Student: The target is an aspartate kinase from Pseudomonadota: MAPRIKLRLLDGAYGVARLHADASIPAWADGAGFLSISRTDDELSVVCRQERIPDDVQSDIGWNCLKLQGPFAFDETGIVLSVIEPLSTNDIGIFVVSTFDGDHLLVKSKDLEKTSELLADAGHSLV

The starting nanobody is: QVQLAETGGGLVQPGGARTLSCAASESLDNLVYTGWYRQAPGKPRELVAEIMATGIAFYGDSLKGRFTISRDNAANTVNLQMNNLAPEDTALYYCNAIREEGDYSKRYWGQGTQVTVSS

Predicted starting complex, target first:
Amino acid sequence: MAPRIKLRLLDGAYGVARLHADASIPAWADGAGFLSISRTDDELSVVCRQERIPDDVQSDIGWNCLKLQGPFAFDETGIVLSVIEPLSTNDIGIFVVSTFDGDHLLVKSKDLEKTSELLADAGHSLV
Amino acid sequence: QVQLAETGGGLVQPGGARTLSCAASESLDNLVYTGWYRQAPGKPRELVAEIMATGIAFYGDSLKGRFTISRDNAANTVNLQMNNLAPEDTALYYCNAIREEGDYSKRYWGQGTQVTVSS
Repeated sequence: MAPRIKLRLLDGAYGVARLHADASIPAWADGAGFLSISRTDDELSVVCRQERIPDDVQSDIGWNCLKLQGPFAFDETGIVLSVIEPLSTNDIGIFVVSTFDGDHLLVKSKDLEKTSELLADAGHSLV
Repeated sequence: QVQLAETGGGLVQPGGARTLSCAASESLDNLVYTGWYRQAPGKPRELVAEIMATGIAFYGDSLKGRFTISRDNAANTVNLQMNNLAPEDTALYYCNAIREEGDYSKRYWGQGTQVTVSS
């Protein structure tokens, strides 16, 4: 049976910042809300509340963050797929960050209303 | 391209109230976010409040409860009601807007209006 997931819109708007791969983790990243920091050989990527990202930092702003409400067992399959498939097939750009306790879905703020409709049509709900 | 004009700044006594208004050069429905930031001398610019085209509003952490952002679609303005003002609220207040521009979002700033709270 297809999962039915509750999602919660987090307070605030979000951005994705790009820094050099060997940059120190910036102090402005830390703060309220969701924070994701990923370092690769190519970049240091920071997802955080957009108001904390300095104007002179390369970034993509205007995202909203939806938390997939758990609990989820580690062996449950198709949770993220069931959420992102209706969006992807309707050309909604997204990205997902998985953590120990669950998943966070980011969508552009311009797409939030359509995202809500598509998720509801798929049997999910925003709480 | 988007022009933002702030009004309503000036001198205010502690405990007082003031409304800032920001007029946009295009319809607020075309702007994904509009809102207010502030910057005191020697301090970083901080979010005061912002409001989505859908009406969902977000506030800076230290400002919640005293400040209210609203949209006036008829006047095409974004208004900031500030209550119980204190000297730490002294700052240059900037109107801000975000517009989708094809594949990216672009931020626009007004020139700012000074609010000064003095005893």

Every structure and change in binding described here is a computed prediction, not a measurement.

Numbering sequentially along each chain, the first candidate has V32I and F58Y. In the binder, CDR1's Val32 grazes target Ser109 and Lys110, while CDR2's Phe58 rests on the target's Asp11–Gly12 loop. True or false: it is predicted to bind less tightly than the start.

Tutor: False; it is predicted to bind more tightly and becomes the current lead. Tyr58 keeps the loop packing and adds a hydrogen bond to target Asn64, while Ile32 only grazes target Ser109. The added hydroxyl plausibly explains the gain, though the mutations arrive together.

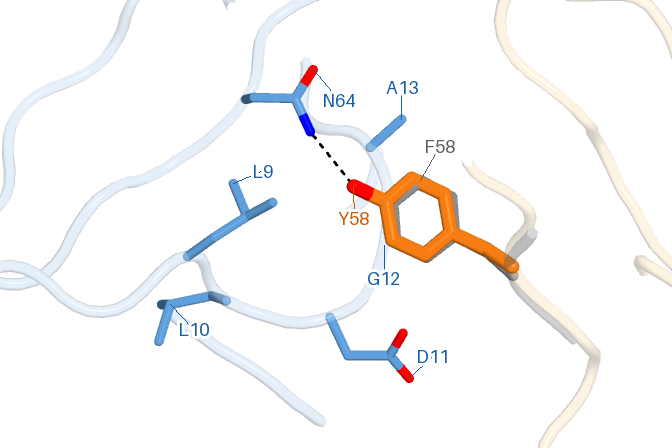
F58Y beside target Asp11, Gly12 and Asn64, with the old side chain gray, the new one orange and target residues blue. Each close-up shows one of several predicted models, with close polar atoms joined by dashes; the text follows the consensus of the predictions, so the two can differ.

Student: Say we introduce I98N and S105H in CDR3. Both original residues pack against target Ile61, and Ser105 also hydrogen-bonds to its backbone and to target Lys108. Gain, loss, or no real change?

Tutor: A large predicted loss, with no reliable bound structure, so any explanation is inference. Polar asparagine may cover Ile61 poorly, and histidine may crowd serine's space.

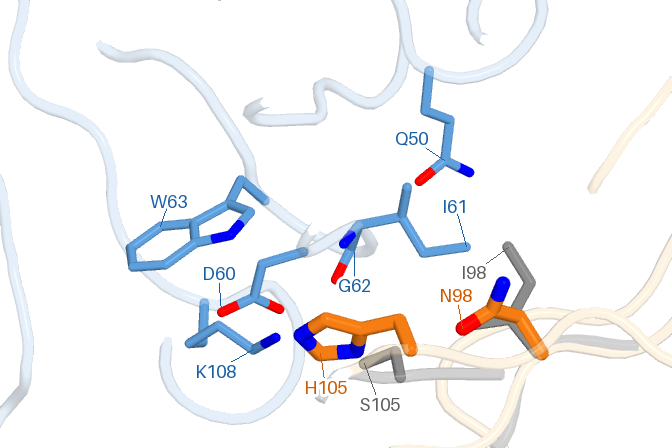
S105H and I98N, laid onto the earlier design's pose, near target Ile61 and Lys108.

Student: Would T54I, Y59F, I98Y and S105L compromise the hold? In CDR2, Thr54 brushes target Glu113 and Tyr59 brushes target Arg49; the other two positions meet target Ile61.

Tutor: Yes, the predicted hold weakens greatly, and the placement is uncertain. Two larger side chains may not fit around Ile61, though none of the four mutations can be singled out.

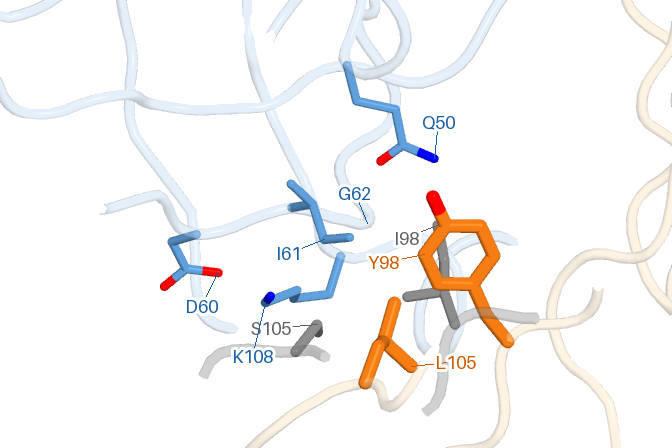
S105L and I98Y near target Asp60, Ile61 and Lys108.

Student: Binder Glu50, in CDR2, hydrogen-bonds to target Gln50 but lies near the like-charged target Glu51. Binder Tyr58 contacts target Asp11, Gly12 and Asn64. Does E50I with Y58E favor binding or disfavor it?

Tutor: The prediction strongly disfavors it and yields no dependable pose. Isoleucine removes a possible repulsion but cannot hydrogen-bond, while Glu58 trades a ring for a negative charge that might repel target Asp11.

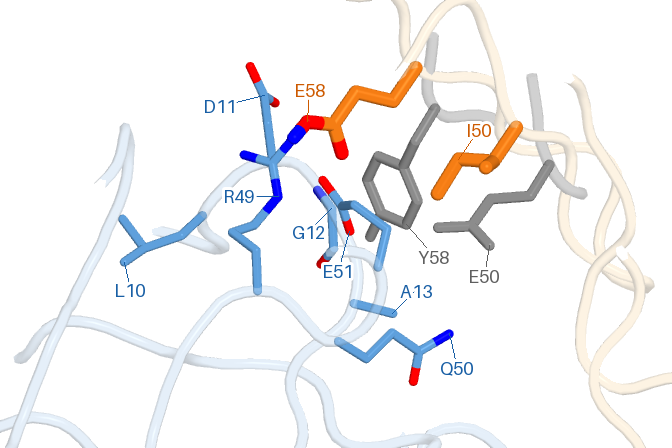
Y58E and E50I near target Asp11, Gln50 and Glu51.

Student: Next are Y33A and Y58M. Besides Tyr58, this replaces CDR1's Tyr33, which packs against target Ala13 and Ser109 and hydrogen-bonds to target Asn64 and Ser109. Is this a poorer binder than the current lead?

Tutor: Yes, it is predicted to be far poorer, with no clear docking position. Losing both tyrosines probably strips away broad packing surfaces and both hydrogen bonds to target Asn64.

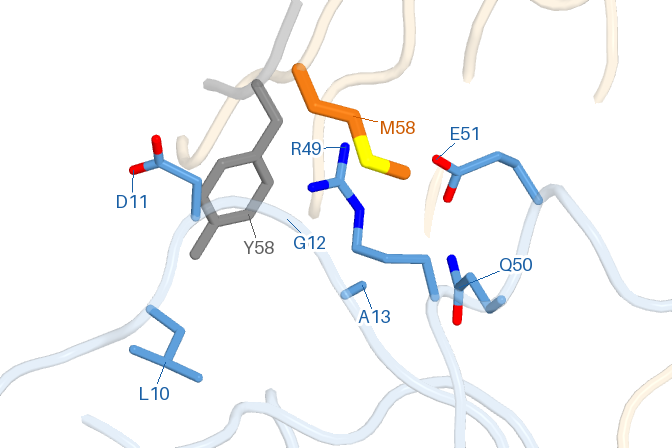
Y58M near target Asp11, Gly12 and Ala13.

Student: Tell me whether Y33Q, E50H, E100D and R107H improve affinity. Along with binder Tyr33 and Glu50, they replace two CDR3 residues: Glu100, which packs and forms a salt bridge with target Lys110, and Arg107, which lies against target Ile61.

Tutor: No, predicted affinity drops sharply, and the complex is poorly defined. Glutamine lacks tyrosine's flat face, while aspartate and histidine have less reach than the residues they replace. Several contacts may suffer at once.

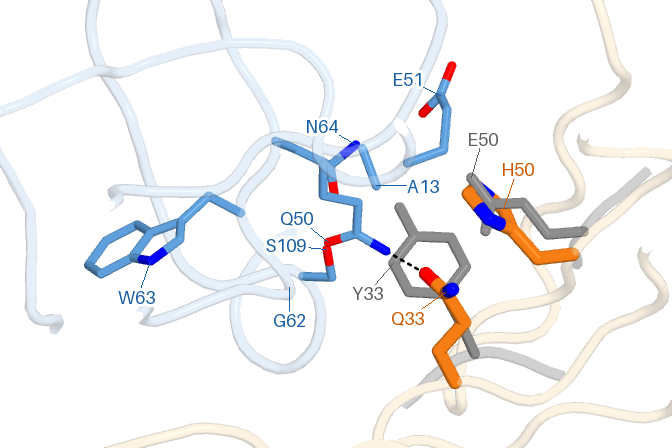
Y33Q and E50H near target Gln50, Glu51, Asn64 and Ser109.

Student: Binder Ile32 skims target Ser109, and binder Tyr58 covers the target's Asp11–Gly12 loop. True or false: I32L with Y58K is predicted to bind less tightly than the current lead.

Tutor: True, much less tightly in the prediction, with no trustworthy pose. Lysine might seem a good partner for target Asp11, but a flexible chain probably cannot replace the ring's packing. Leu32 could also contribute.

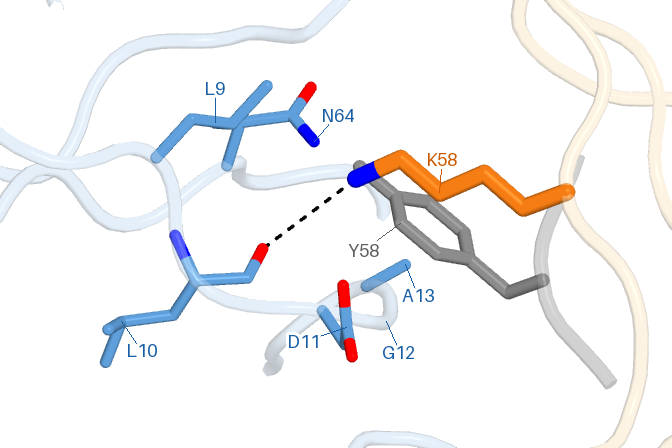
Y58K near target Asp11, Gly12 and Asn64.

Student: Say we make T54S and R107L, where threonine lightly touches target Glu113 and arginine packs against target Ile61. Gain, loss, or no real change?

Tutor: A large predicted loss, without a settled structure. Serine removes only a methyl group from a marginal contact, so suspicion leans toward Leu107. Though hydrophobic, it may lack the reach or charge that suits arginine to this spot.

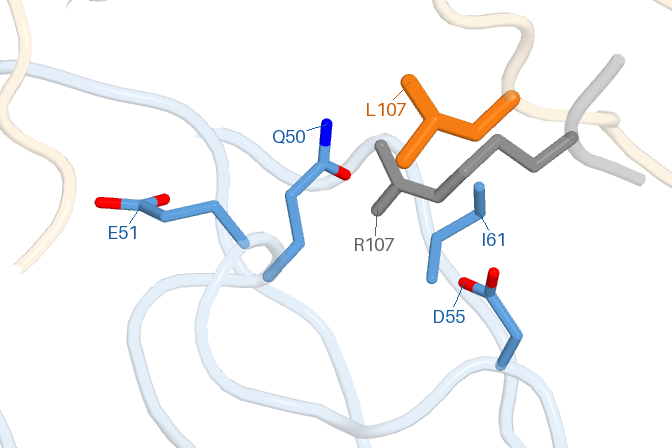
R107L near target Glu51, Asp55 and Ile61.

Student: Would R107L paired with Y33T compromise the hold? That changes an Ile61 contact and the tyrosine bonded to target Asn64 and Ser109.

Tutor: Yes, the computed hold is far weaker and the pose unreliable. Threonine keeps a hydroxyl but is probably too short to reproduce tyrosine's bonds. Leu107 may share the blame.

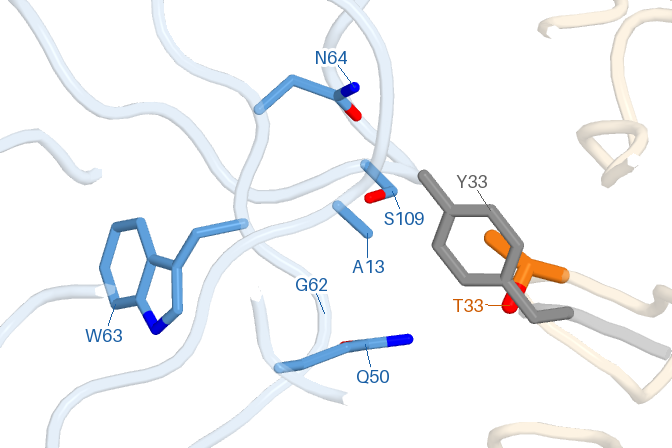
Y33T near target Ala13, Asn64 and Ser109.

Student: Does I98Y with S105E favor binding or disfavor it? Both original residues touch target Ile61, and the serine also bonds to target Lys108.

Tutor: It is predicted to disfavor binding heavily, leaving the arrangement unresolved. Glutamate could in principle pair with Lys108, but added bulk and charge beside hydrophobic Ile61 may outweigh that.

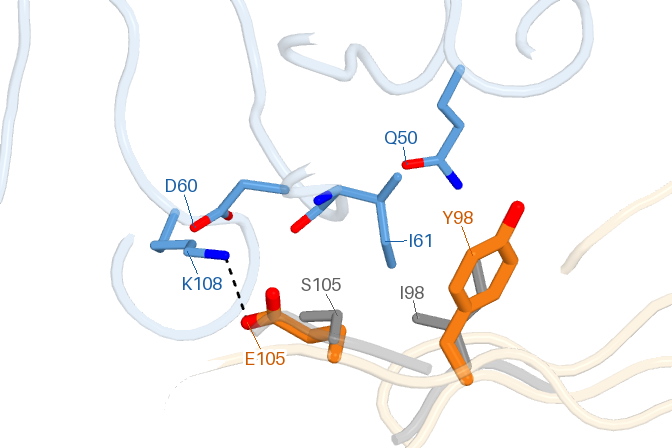
S105E and I98Y near target Asp60, Ile61 and Lys108.

Student: Consider I32V, Y58D, Y59W and D103E. Binder Tyr58 packs on the target loop, whereas Ile32, Tyr59 and CDR3's Asp103 only brush target Ser109, Arg49 and Asp60, respectively. Is this a poorer binder?

Tutor: Yes, much poorer by prediction, with no convincing pose. Val32 simply restores the starting residue. Asp58 is the likelier culprit, removing the ring and bringing negative charge toward target Asp11, though bulky Trp59 may matter too.

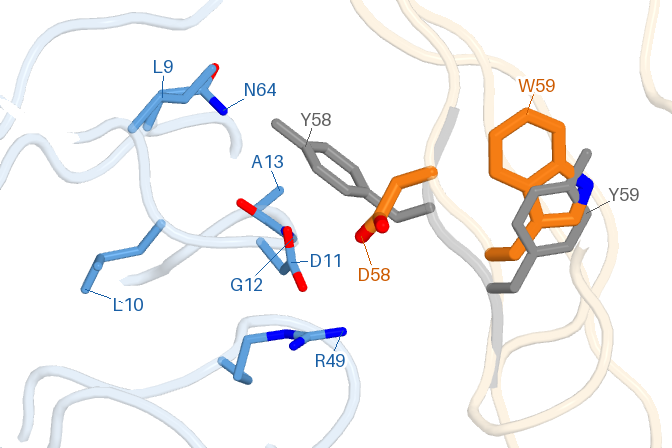
Y58D and Y59W near target Asp11, Gly12 and Arg49.

Student: Do T54I, E100Q, Y104R and S105A improve affinity? Binder Thr54 and Tyr104 graze target Glu113 and Asp60, respectively. Glu100 pairs with target Lys110, and Ser105 bonds to target Ile61 and Lys108.

Tutor: Yes, predicted affinity improves greatly, and this becomes the current lead. Ile54 now packs against target Glu113, Gln100 still packs against Lys110, and Ala105 against Ile61. Arg104 has no steady partner. The salt bridge and serine's hydrogen bonds are gone, so they are dispensable in this combination. Extra packing at 54 and a small nonpolar residue at 105 may help, but neither is isolated. T54I also appears in an earlier losing candidate, so it guarantees nothing.

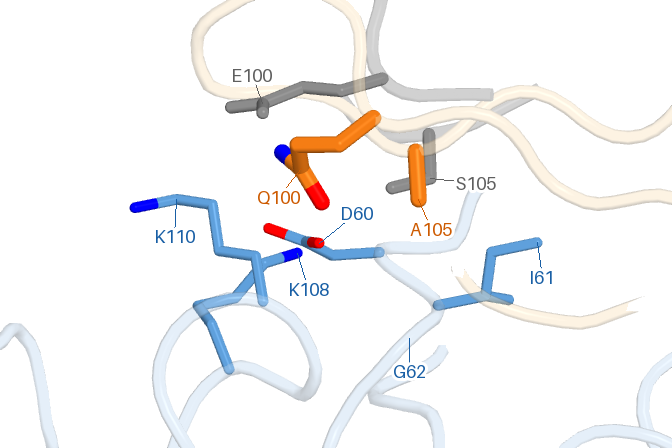
S105A and E100Q near target Ile61, Lys108 and Lys110.

Student: Y33D, I54V, Y58H and R107G replace both tyrosines bonded to target Asn64, the isoleucine on target Glu113 and the arginine on target Ile61. True or false: predicted binding is weaker than the current lead's.

Tutor: True, it is predicted to be far weaker, with no secure placement. All four side chains shrink, probably thinning the packing across the interface.

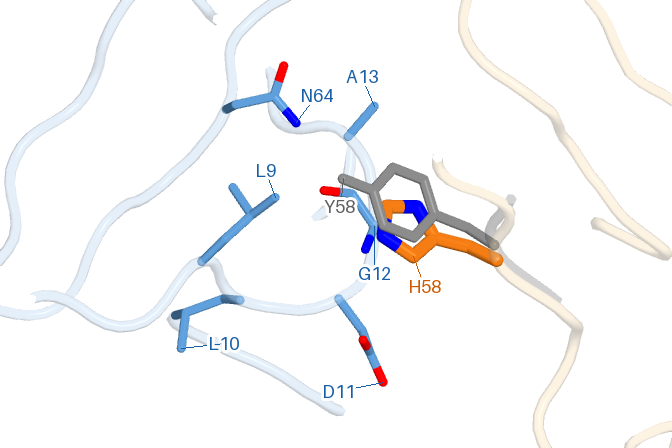
Y58H, laid onto the earlier design's pose, near target Asp11, Gly12 and Asn64.

Student: Say we introduce E50H, I98V, Q100W and R107N. Binder Glu50 lies near target Glu51, Ile98 and Arg107 contact target Ile61, and Gln100 contacts target Lys110. Gain, loss, or no real change?

Tutor: A large predicted loss, and the pose is doubtful. Shorter residues may uncover Ile61, and tryptophan may crowd Lys110. Any relief from removing Glu50's charge appears insufficient.

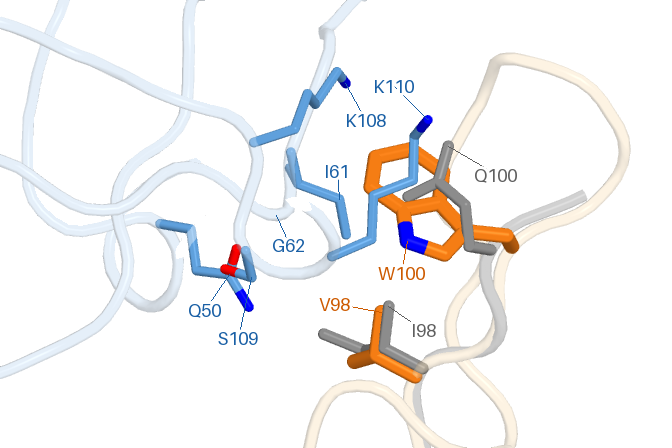
Q100W and I98V near target Ile61, Lys108 and Lys110.

Student: Would Y33L, I56R, Y58W and G102P compromise the hold? Besides the tyrosines bonded to target Asn64, they replace CDR2's Ile56, which skims target Leu9 and Leu112, and CDR3's Gly102, which has no steady contact.

Tutor: Yes, the predicted hold is much weaker. Leu33 only grazes target Ala13 and Gln50, and Trp58 packs against target Gly12 and Ala13. Arg56 packs against target Leu9, Pro102 has no steady partner, and binder Met52 loses its packing on target Ser109. Both tyrosines' hydrogen bonds vanish, suggesting that hydrophobic bulk cannot stand in for them.

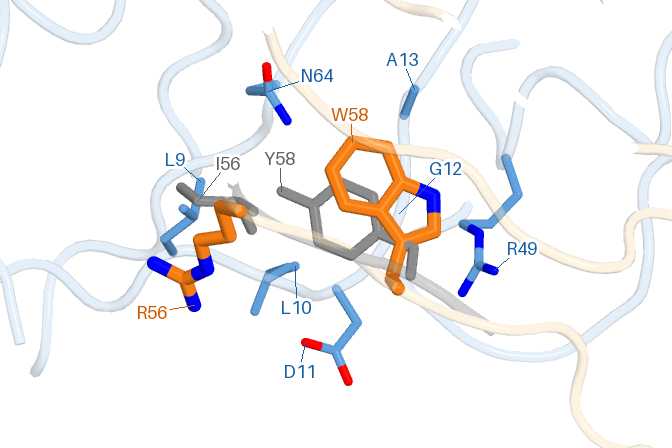
Y58W and I56R near target Leu9, Gly12, Ala13 and Asn64.

Student: Does combining I54P, Y58H, I98Y and R107Y favor binding or disfavor it? Binder Ile54 meets target Glu113, Tyr58 meets the target loop and Asn64, and the other two meet target Ile61.

Tutor: It strongly disfavors predicted binding, and no firm pose emerges. Proline may distort CDR2, histidine may fall short of Asn64, and two new rings may crowd Ile61.

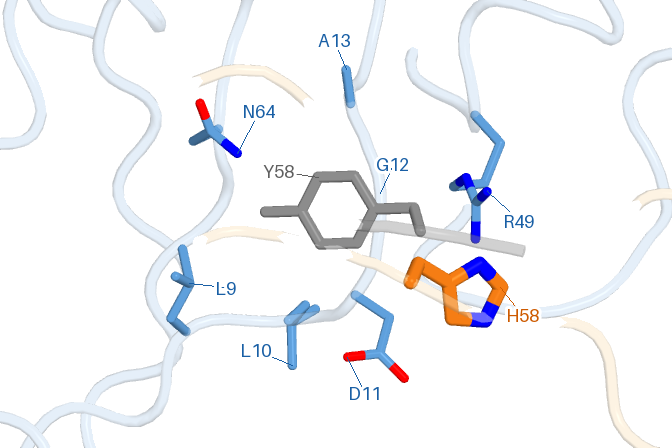
Y58H near target Asp11, Gly12 and Asn64.

Student: N30D in CDR1 and K106Y in CDR3 replace residues with no steady target contact. Is this candidate a poorer binder?

Tutor: No, it is predicted to bind better and becomes the current lead. Neither new residue holds a steady contact either. Elsewhere, binder Asp61 gains a salt bridge with target Arg49, and binder Arg104 hydrogen-bonds to the backbone of target Ser59. Altered loop shape or charge might be responsible, but direct contacts don't explain the link.

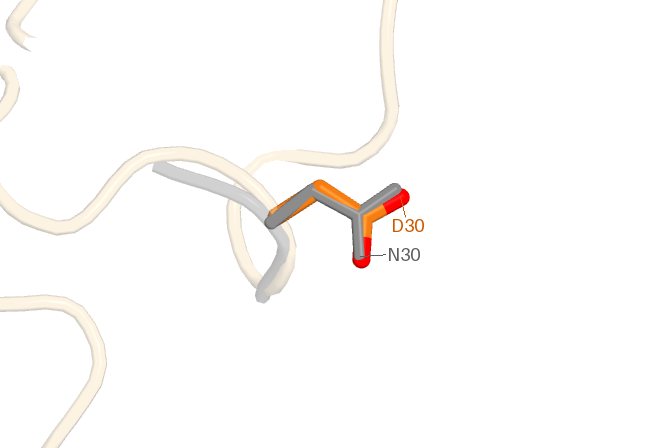
N30D, with no target residue close enough to be drawn.

Student: Do M52S and Y58L improve affinity? CDR2's Met52 packs against target Asn64, Ser109 and Leu112, and Tyr58 still contacts target Asp11, Gly12 and Asn64.

Tutor: No, predicted affinity falls steeply, without a credible pose. Serine probably leaves a gap where methionine lies, and leucine offers neither ring nor hydroxyl.

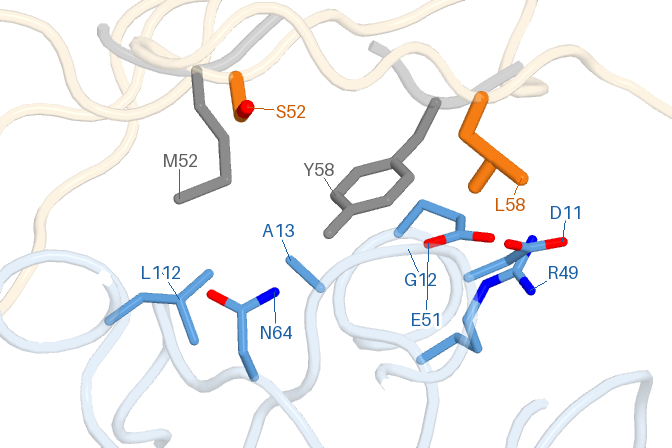
Y58L and M52S near target Asp11, Gly12, Asn64 and Leu112.

Student: Which design is best overall?

Tutor: The current lead, carrying N30D, V32I, T54I, F58Y, E100Q, Y104R, S105A and K106Y. It has a confidently modelled interface and is predicted to bind far better than the start: QVQLAETGGGLVQPGGARTLSCAASESLDDLIYTGWYRQAPGKPRELVAEIMAIGIAYYGDSLKGRFTISRDNAANTVNLQMNNLAPEDTALYYCNAIRQEGDRAYRYWGQGTQVTVSS

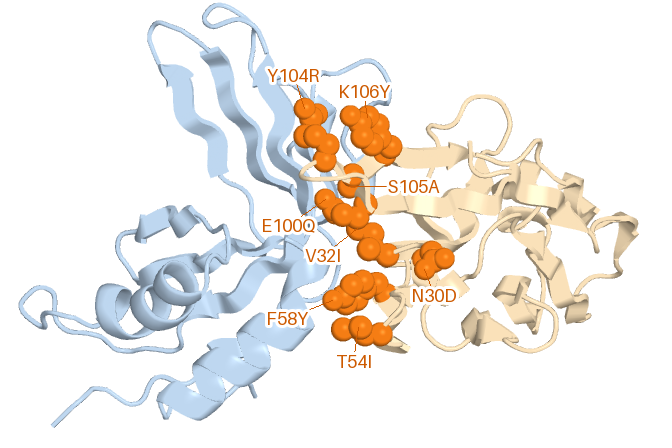
The final complex, with the target pale blue, the binder pale orange and side chains that differ from the start as orange spheres.

Student: What does this target want from a binder?

Tutor: The predictions favor tyrosines at binder 33 and 58, packing against the target's Asp11–Ala13 loop and hydrogen-bonding to Asn64. They favor hydrophobic Met52 and Ile54, both of which end up against the target's helical Leu112. Around the target's strand residue Ile61, they favor binder Ile98, long Arg107 and a small residue at 105. Neutral Gln100 suffices against target Lys110.

The framework contributes too, though no mutation tests it: binder Tyr37 and Leu47 pack against target Glu51, Arg45 and Trp109 engage target Asp55, and Asp61 pairs with target Arg49.

The predictions argue against replacing either key tyrosine, shrinking Met52, or adding bulk around target Ile61. Binder Glu50 looks awkward beside target Glu51, yet every candidate replacing it fares worse. Since mutations always come in groups, these preferences are inferences from combinations rather than verdicts on single residues.